Client: A helical glutamate on the chaperone modulatory protein CbpM, from Rhodospirillales, faces the loops of my nanobody. What surrounds it?

The target sequence is: MITIDLLVAQLSGLRRQDLDRWISNAWVRPDGNAGTYVFREIDVARVRLIQELRDEMRINEEALPVVLSLLDQLYDQRRRMRELSAALQRVAPDELRLNLARHLARQD

The starting nanobody is: QVQLVESGGGLVQAGGSLRLSCAASGFTLLILRMGWYRQAPGKQRELVAAIFLNGNIKYADFVEGRFTISRGNAKNTVYLQMNSLSVEDTAVYYCATSALDPDLYYEEYWGQGTQVTVSS

Predicted structure:
Amino acid sequence: MITIDLLVAQLSGLRRQDLDRWISNAWVRPDGNAGTYVFREIDVARVRLIQELRDEMRINEEALPVVLSLLDQLYDQRRRMRELSAALQRVAPDELRLNLARHLARQD
Amino acid sequence: QVQLVESGGGLVQAGGSLRLSCAASGFTLLILRMGWYRQAPGKQRELVAAIFLNGNIKYADFVEGRFTISRGNAKNTVYLQMNSLSVEDTAVYYCATSALDPDLYYEEYWGQGTQVTVSS
Repeated sequence: MITIDLLVAQLSGLRRQDLDRWISNAWVRPDGNAGTYVFREIDVARVRLIQELRDEMRINEEALPVVLSLLDQLYDQRRRMRELSAALQRVAPDELRLNLARHLARQD
Repeated sequence: QVQLVESGGGLVQAGGSLRLSCAASGFTLLILRMGWYRQAPGKQRELVAAIFLNGNIKYADFVEGRFTISRGNAKNTVYLQMNSLSVEDTAVYYCATSALDPDLYYEEYWGQGTQVTVSS
């Protein structure tokens, strides 16, 4: 975990004003409150993602929440698929699992 | 466990050409950037060229039009065509990516590097 001041010092091109705005918009959600924010590894990764989208791929600030929302929805769908797959492994007969795997592989 | 496999390095005379290739394999959700970095002895690692998911391309100033980055038909492959090589281009060249893993965790991955040596 690192403080907001240390994070701004470590990540090239990150301005405190921008990071404060991203927290206010809930695009990144560190622990704590204003003046005491701490960033876990996942929070730092989120900040680096936002930097790459805005600074390198030139996605404007109005579009960033749309992109981040779509990525979050994609994560939720992938998580649900993993949960379904795990449930099938526990409860489905072997023949059904093999038939499903063959069917899905035909999608190319 | 993402793996980056570089190839194409070697010894070449000044004025010559080399083509580096890099293939990314393993489990990722989305590659955001693929690129080439280099490190000469006693120097810091520096960007050479990068290509981004949206098609943006970035070259370091020292490239001066001599190198071309391109994406292969397989979307997880990148090439660096290096022309008009000089002794100053001698370095270890690394393939690097930024990507989202299946949990949308932003990660950076680095290859082992391939040596490029330019003799005068």

Consultant: That is the target's E52, numbering each chain sequentially rather than by an antibody scheme. It forms a salt bridge with binder R33 and hydrogen bonds with binder S98 and Y106. The binder's CDR2 loop covers target E56 and M57, while CDR3 reaches target L49, L71, Y75 and R82. All structures here are computer models, and every binding effect is predicted from them, not measured.

Client: What do the binder edits N56I and P102E do to binding?

Consultant: They are predicted to enhance it, and this design becomes the baseline. In CDR2, N56 donates a hydrogen bond to the target's E56 backbone, whereas I56 lies against target M57 and R58. In CDR3, E102 replaces proline's glancing contacts with a backbone hydrogen bond to target R78. Binder L32 leaves target M57. Either edit could supply the gain.

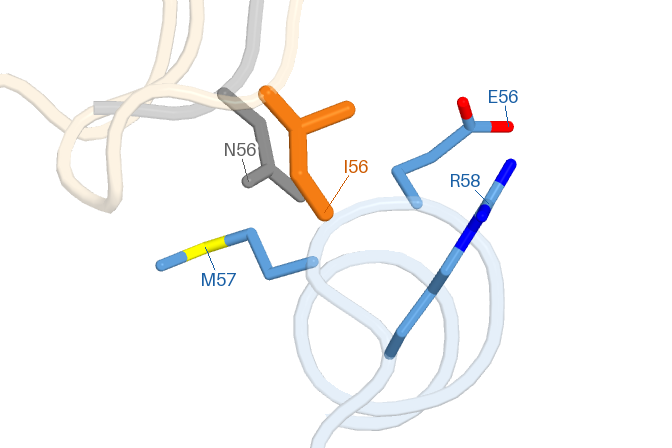
N56I beside target E56, M57 and R58, with the old side chain gray, the new one orange and target residues blue. The close-ups each come from a single predicted structure, whose polar contacts are dashed; the text counts only contacts that most of the models share.

Client: How does a design with A99V and L104G compare with that baseline?

Consultant: It has better predicted affinity, so both edits carry forward. CDR3 position 99 has no stable target contact either way. Glycine gives up leucine's packing on target L74 and Y75, while binder L29 gains target Y75 and binder E102 shifts its backbone bond to target R82. The loop may settle differently, but neither edit can be credited alone.

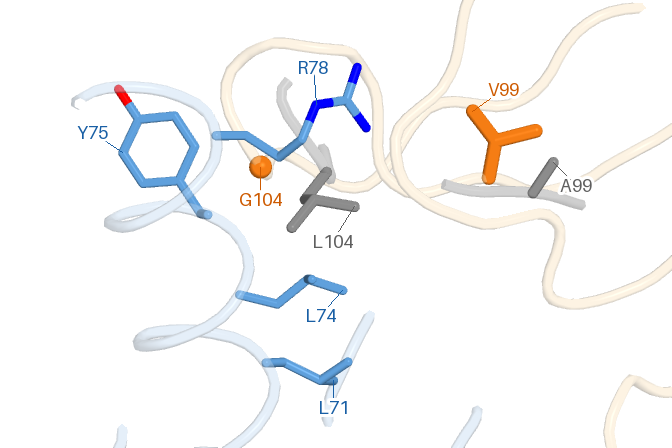
L104G and A99V, with target L71, L74, Y75 and R78.

Client: Does Y106D tighten or loosen the complex?

Consultant: It greatly loosens the modelled complex. This CDR3 tyrosine lies across target A45, R48, L49 and E52, hydrogen bonding to the last. Aspartate makes a backbone bond to R48 but puts a negative charge near E52, and binder E108 loses its salt bridge to R48. Lost packing and repulsion probably both contribute.

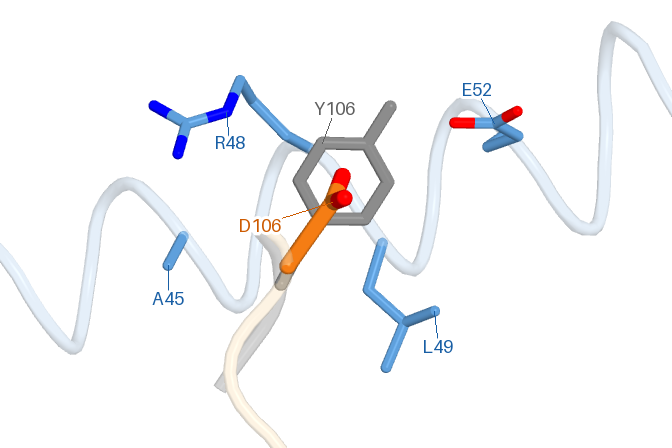
Y106D, with target A45, R48, L49 and E52.

Client: Explain what S98K does to binding.

Consultant: It severely impairs predicted binding. The CDR3 serine hydrogen bonds to target E52, whereas lysine only grazes it, and binder R33 loses its salt bridge there. Opposite charges look attractive on paper, but the long side chain apparently disrupts an arrangement that already satisfies the glutamate.

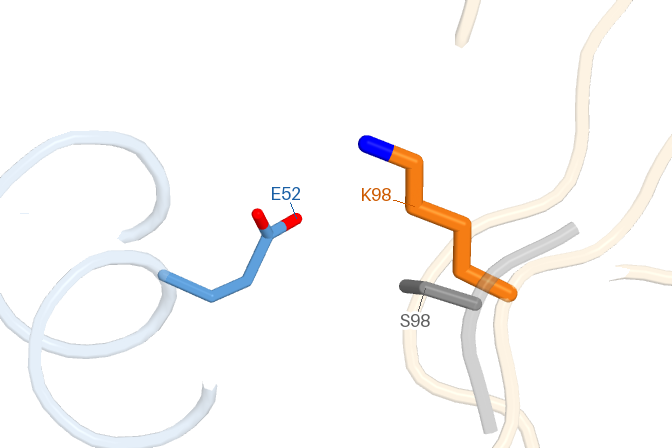
S98K beside target E52.

Client: How does L53F with D103W compare?

Consultant: It falls short of the baseline in predicted affinity. CDR2 position 53 only brushes target M57 with either side chain. In CDR3, tryptophan exchanges aspartate's salt bridge to target R82 for a faint contact. That may be the cost, though the pair does not isolate it.

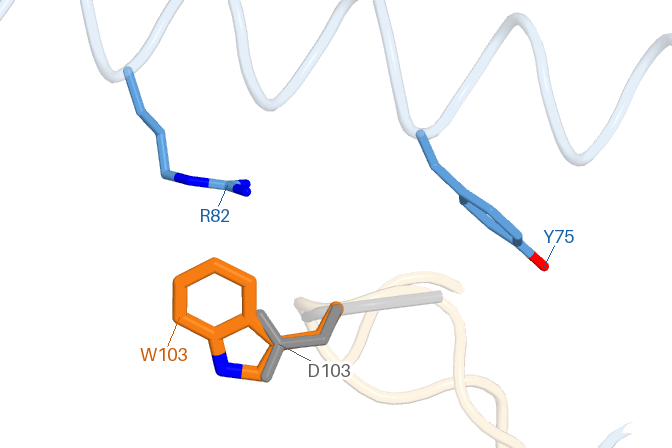
D103W, with target Y75 and R82.

Client: Do L30S and S98L make the complex tighter or looser?

Consultant: Much looser, in the model. CDR1 position 30 loses only a marginal contact with target L71. L98 rests against target E52 but cannot hydrogen bond to it, and binder Y106 loses its bond there too. Binder L100 also leaves target L49. Crowding a carboxylate with hydrocarbon is a plausible cause.

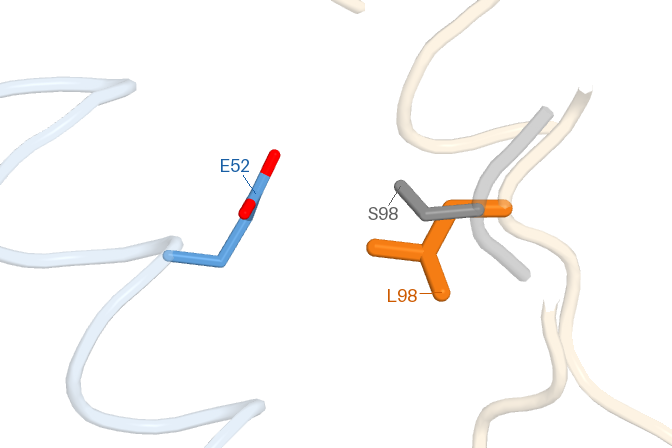
S98L beside target E52.

Client: What is the effect of Y106Q?

Consultant: It is predicted to impair binding. Glutamine still contacts target R48 and L49 and hydrogen bonds to R48, but it lacks tyrosine's contacts with target A45 and E52. A flexible amide seems to replace only part of what the broad ring provides.

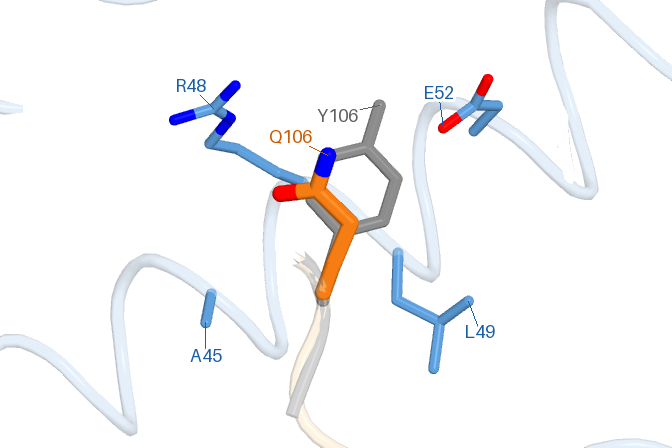
Y106Q, with target A45, R48, L49 and E52.

Client: Where does F52L with E108Q stand against the baseline?

Consultant: Below it in computed affinity. The binder's F52, in CDR2, spans target E52, E56 and M57, while leucine reaches only the last two. In CDR3, Q108 reduces a salt bridge with target R48 to a hydrogen bond. Binder S98 and Y106 also lose their bonds to E52, so several losses could add up.

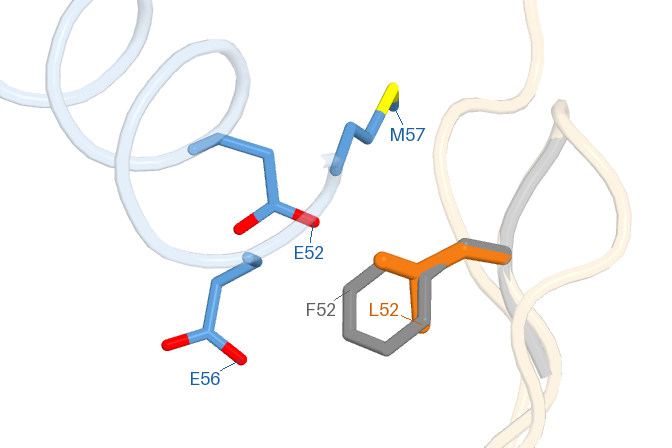
F52L, with target E52, E56 and M57.

Client: Do L53F and G104V tighten or loosen things?

Consultant: Neither: modelled binding is about the same, so the baseline stays. F53, like leucine, hardly meets target M57. Valine adds packing on target L71, L74 and Y75, but binder L29 loses L74 and Y75. One hydrophobic contact may simply substitute for another.

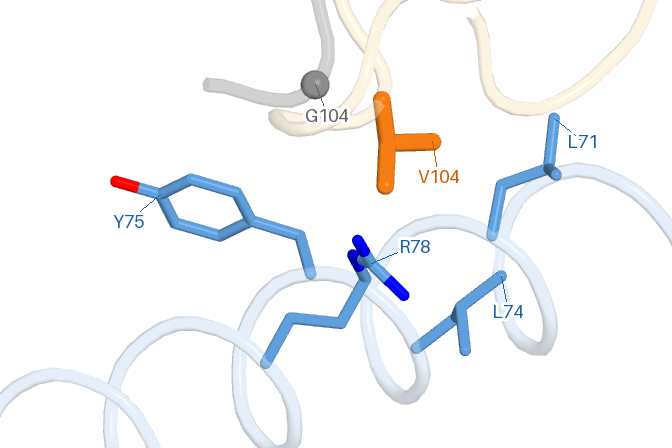
G104V, with target L71, L74, Y75 and R78.

Client: What do T28A and D103Y do?

Consultant: They leave predicted binding essentially unchanged and are not kept. In CDR1, alanine drops threonine's faint contact with target R78. Y103 skims target Y75 and gives up the salt bridge to target R82. That bridge therefore looks dispensable here, which cautions against blaming its loss alone for the tryptophan design's result.

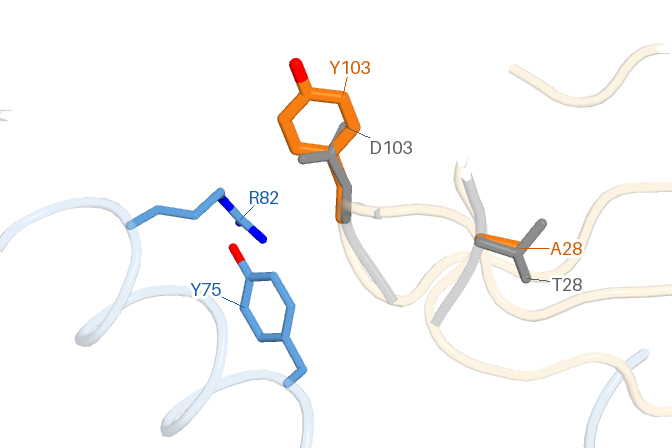
D103Y and T28A, with target Y75 and R82.

Client: How does L100P with D103L measure up?

Consultant: It trails the baseline in predicted affinity. Binder L100, in CDR3, nestles against target L49 and L71, whereas proline contacts target Y75 instead. L103 loses the bridge to target R82 and just reaches target R79. Leaving the two leucines is a likely cost, though both edits may matter.

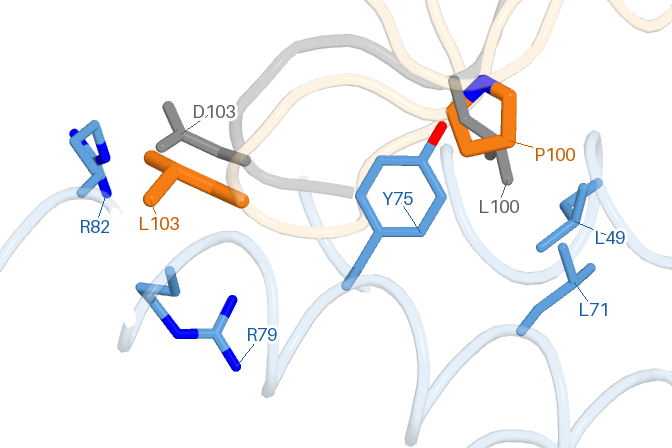
L100P and D103L, with target L49, L71, Y75, R79 and R82.

Client: Is the complex tighter or looser with N54V and S98K?

Consultant: It is predicted to be far looser. In the baseline, CDR2's N54 lies against target M57 and bonds to its backbone, while binder S98 bonds to target E52. The edited nanobody cannot be placed reliably, so its contacts are unknown. S98K is already very damaging alone, leaving valine's share unclear.

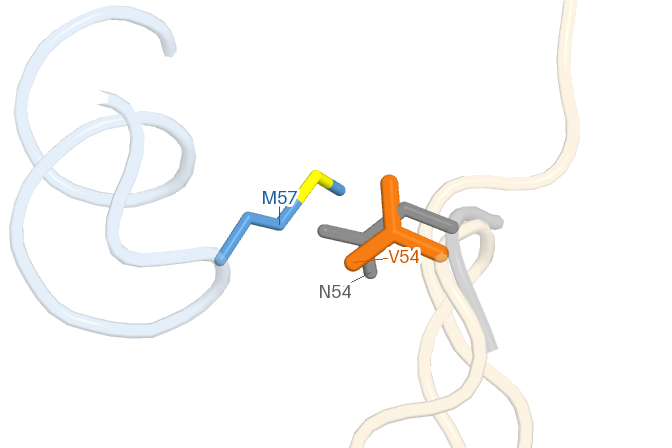
N54V beside target M57.

Client: Explain what T28I does.

Consultant: It leaves expected binding about level, and the baseline stands. Threonine and isoleucine both make only passing contact with target R78, suggesting that this CDR1 position is peripheral.

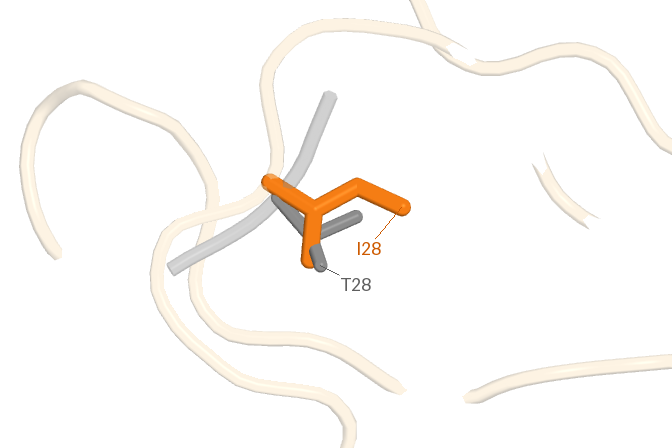
T28I, with no target residue close enough to be drawn.

Client: How does the Y105V design compare?

Consultant: It outperforms the baseline in predicted affinity and takes its place. The CDR3 tyrosine rests on target I42, while valine only brushes target I42 and A45. Binder L100 gains target Y75, but binder L29 loses target L74, Y75 and R78. These contacts do not clearly explain the improvement.

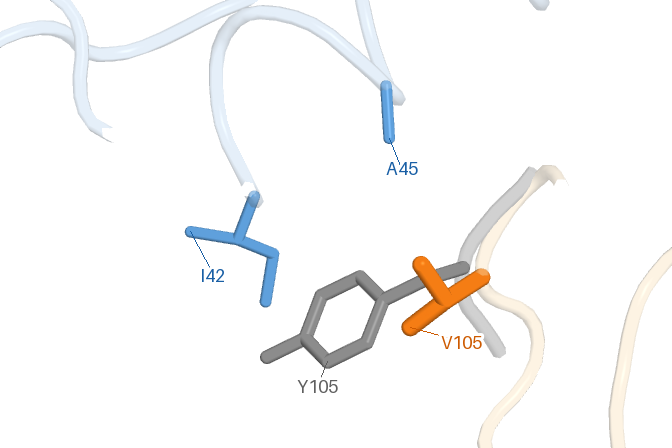
Y105V, with target I42 and A45.

Client: Do N54M and Y106F tighten or loosen the complex?

Consultant: They loosen it in the model. Methionine loses asparagine's hold on target M57, and nearby binder I56 comes away from target M57 and R58. Phenylalanine stays against target R48, L49 and E52, but loses A45 and has no hydroxyl to bond with E52. Each edit removes a hydrogen bond, so either could be responsible.

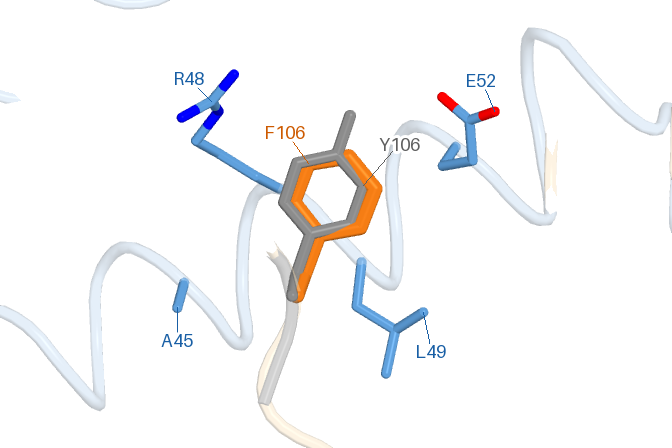
Y106F, with target A45, R48, L49 and E52.

Client: What does Y106N do to binding?

Consultant: It sharply impairs predicted binding. Asparagine touches target A45 and L49 and makes a backbone bond to target R48, but tyrosine's contacts with target E52 disappear, as does binder E108's bridge to R48. Since asparagine is neutral, charge repulsion is apparently unnecessary for a large loss here.

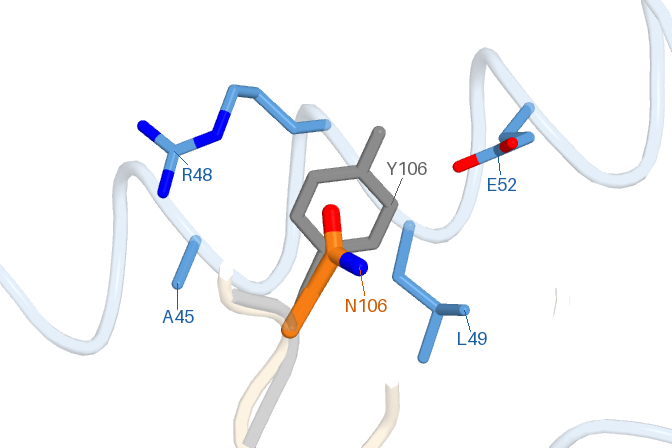
Y106N, with target A45, R48, L49 and E52.

Client: How does L100S fare against the baseline?

Consultant: Its computed affinity falls far short. Leucine contacts target L49, L71 and Y75, whereas serine offers only a backbone hydrogen bond to Y75. The salt bridge with target R82 also passes from binder D103 to E102. This single edit suggests that the patch needs a sizeable hydrophobic side chain.

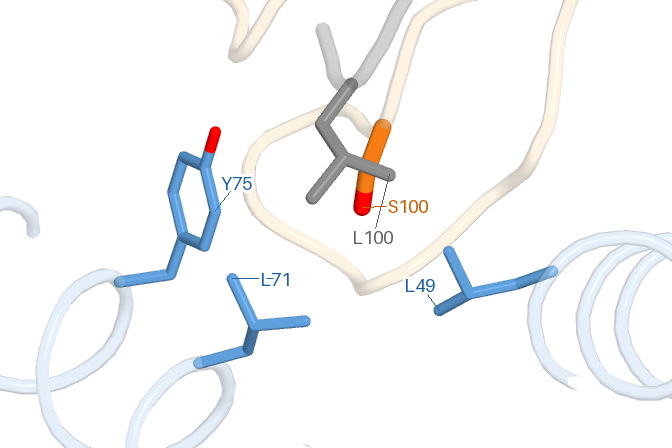
L100S, with target L49, L71 and Y75.

Client: Do L100N and D103P give a tighter or looser complex?

Consultant: A much looser one, by prediction. Asparagine is near leucine's size but polar, and retains only a trace of contact with target L49. Proline swaps the bridge to target R82 for packing on target Y75. This fits a need for hydrophobicity at position 100, although proline may also distort the loop.

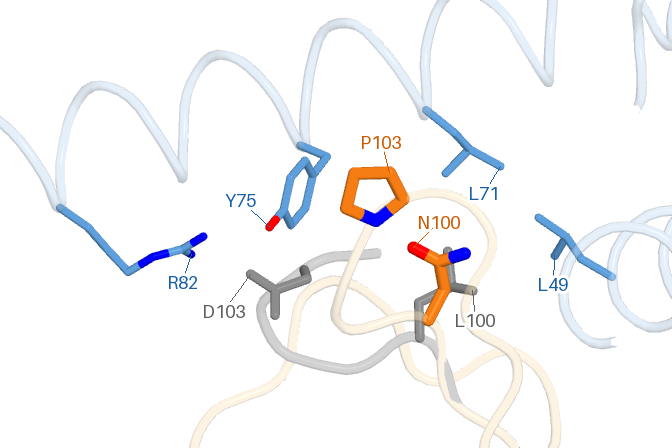
L100N and D103P, with target L49, L71, Y75 and R82.

Client: What effect does D101M have?

Consultant: It is expected to impair binding. This CDR3 aspartate scarcely meets target Y75, and methionine finds no stable contact. Binder L100 loses Y75 and binder D103 loses its bridge to target R82, although binder L29 regains target L74, Y75 and R78. The effect may be indirect, through loop shape.

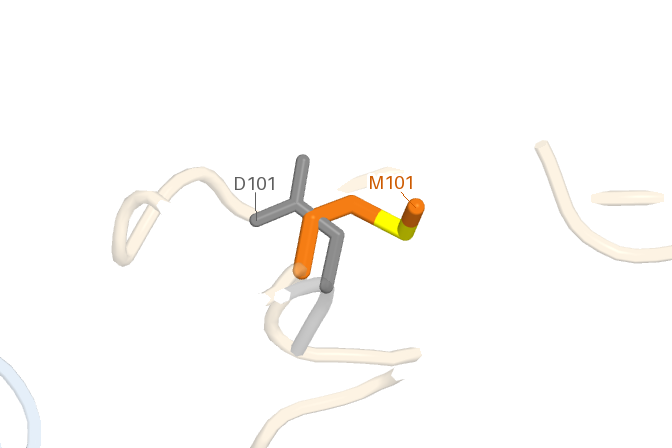
D101M, with no target residue near enough to be drawn.

Client: Which design is best overall?

Consultant: The one carrying N56I, A99V, P102E, L104G and Y105V. It is predicted to bind far better than the start, and its interface is modelled with confidence.

Its sequence is: QVQLVESGGGLVQAGGSLRLSCAASGFTLLILRMGWYRQAPGKQRELVAAIFLNGIIKYADFVEGRFTISRGNAKNTVYLQMNSLSVEDTAVYYCATSVLDEDGVYEEYWGQGTQVTVSS

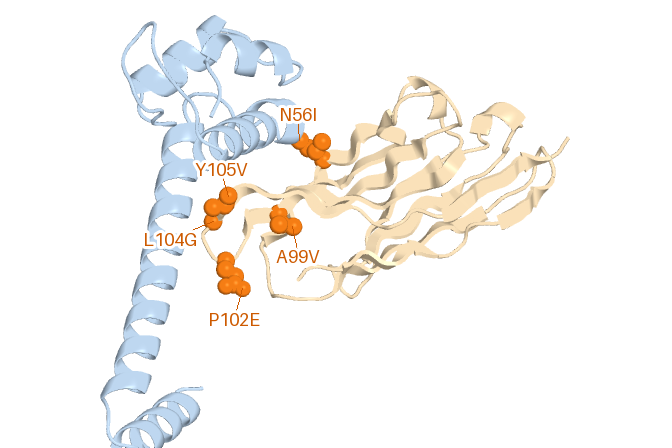
The whole final complex, with the target pale blue, the binder pale orange and side chains that differ from the start as orange spheres.

Client: So what does this target want from a binder?

Consultant: The predictions favor surrounding target E52 with the binder's positive R33, a small hydroxyl at S98 and a tyrosine at 106, whose ring also covers target A45, R48 and L49. They also favor leucine at binder position 100, against target L49, L71 and Y75. Single edits support positions 98, 100 and 106 most directly.

Around target M57, they favor an aromatic F52, a hydrogen-bonding N54 and a hydrophobic I56 on the binder, though that evidence comes from paired edits. Binder K58, D103 and E108 form salt bridges with target E56, R82 and R48 respectively, but the D103 bridge appears negotiable.

The predictions argue against lysine or leucine at binder position 98, polar residues or proline at 100, nonaromatic polar residues at 106, and methionine at 101. Position 28 tolerates change, and large side chains at 104 and 105 appear unnecessary.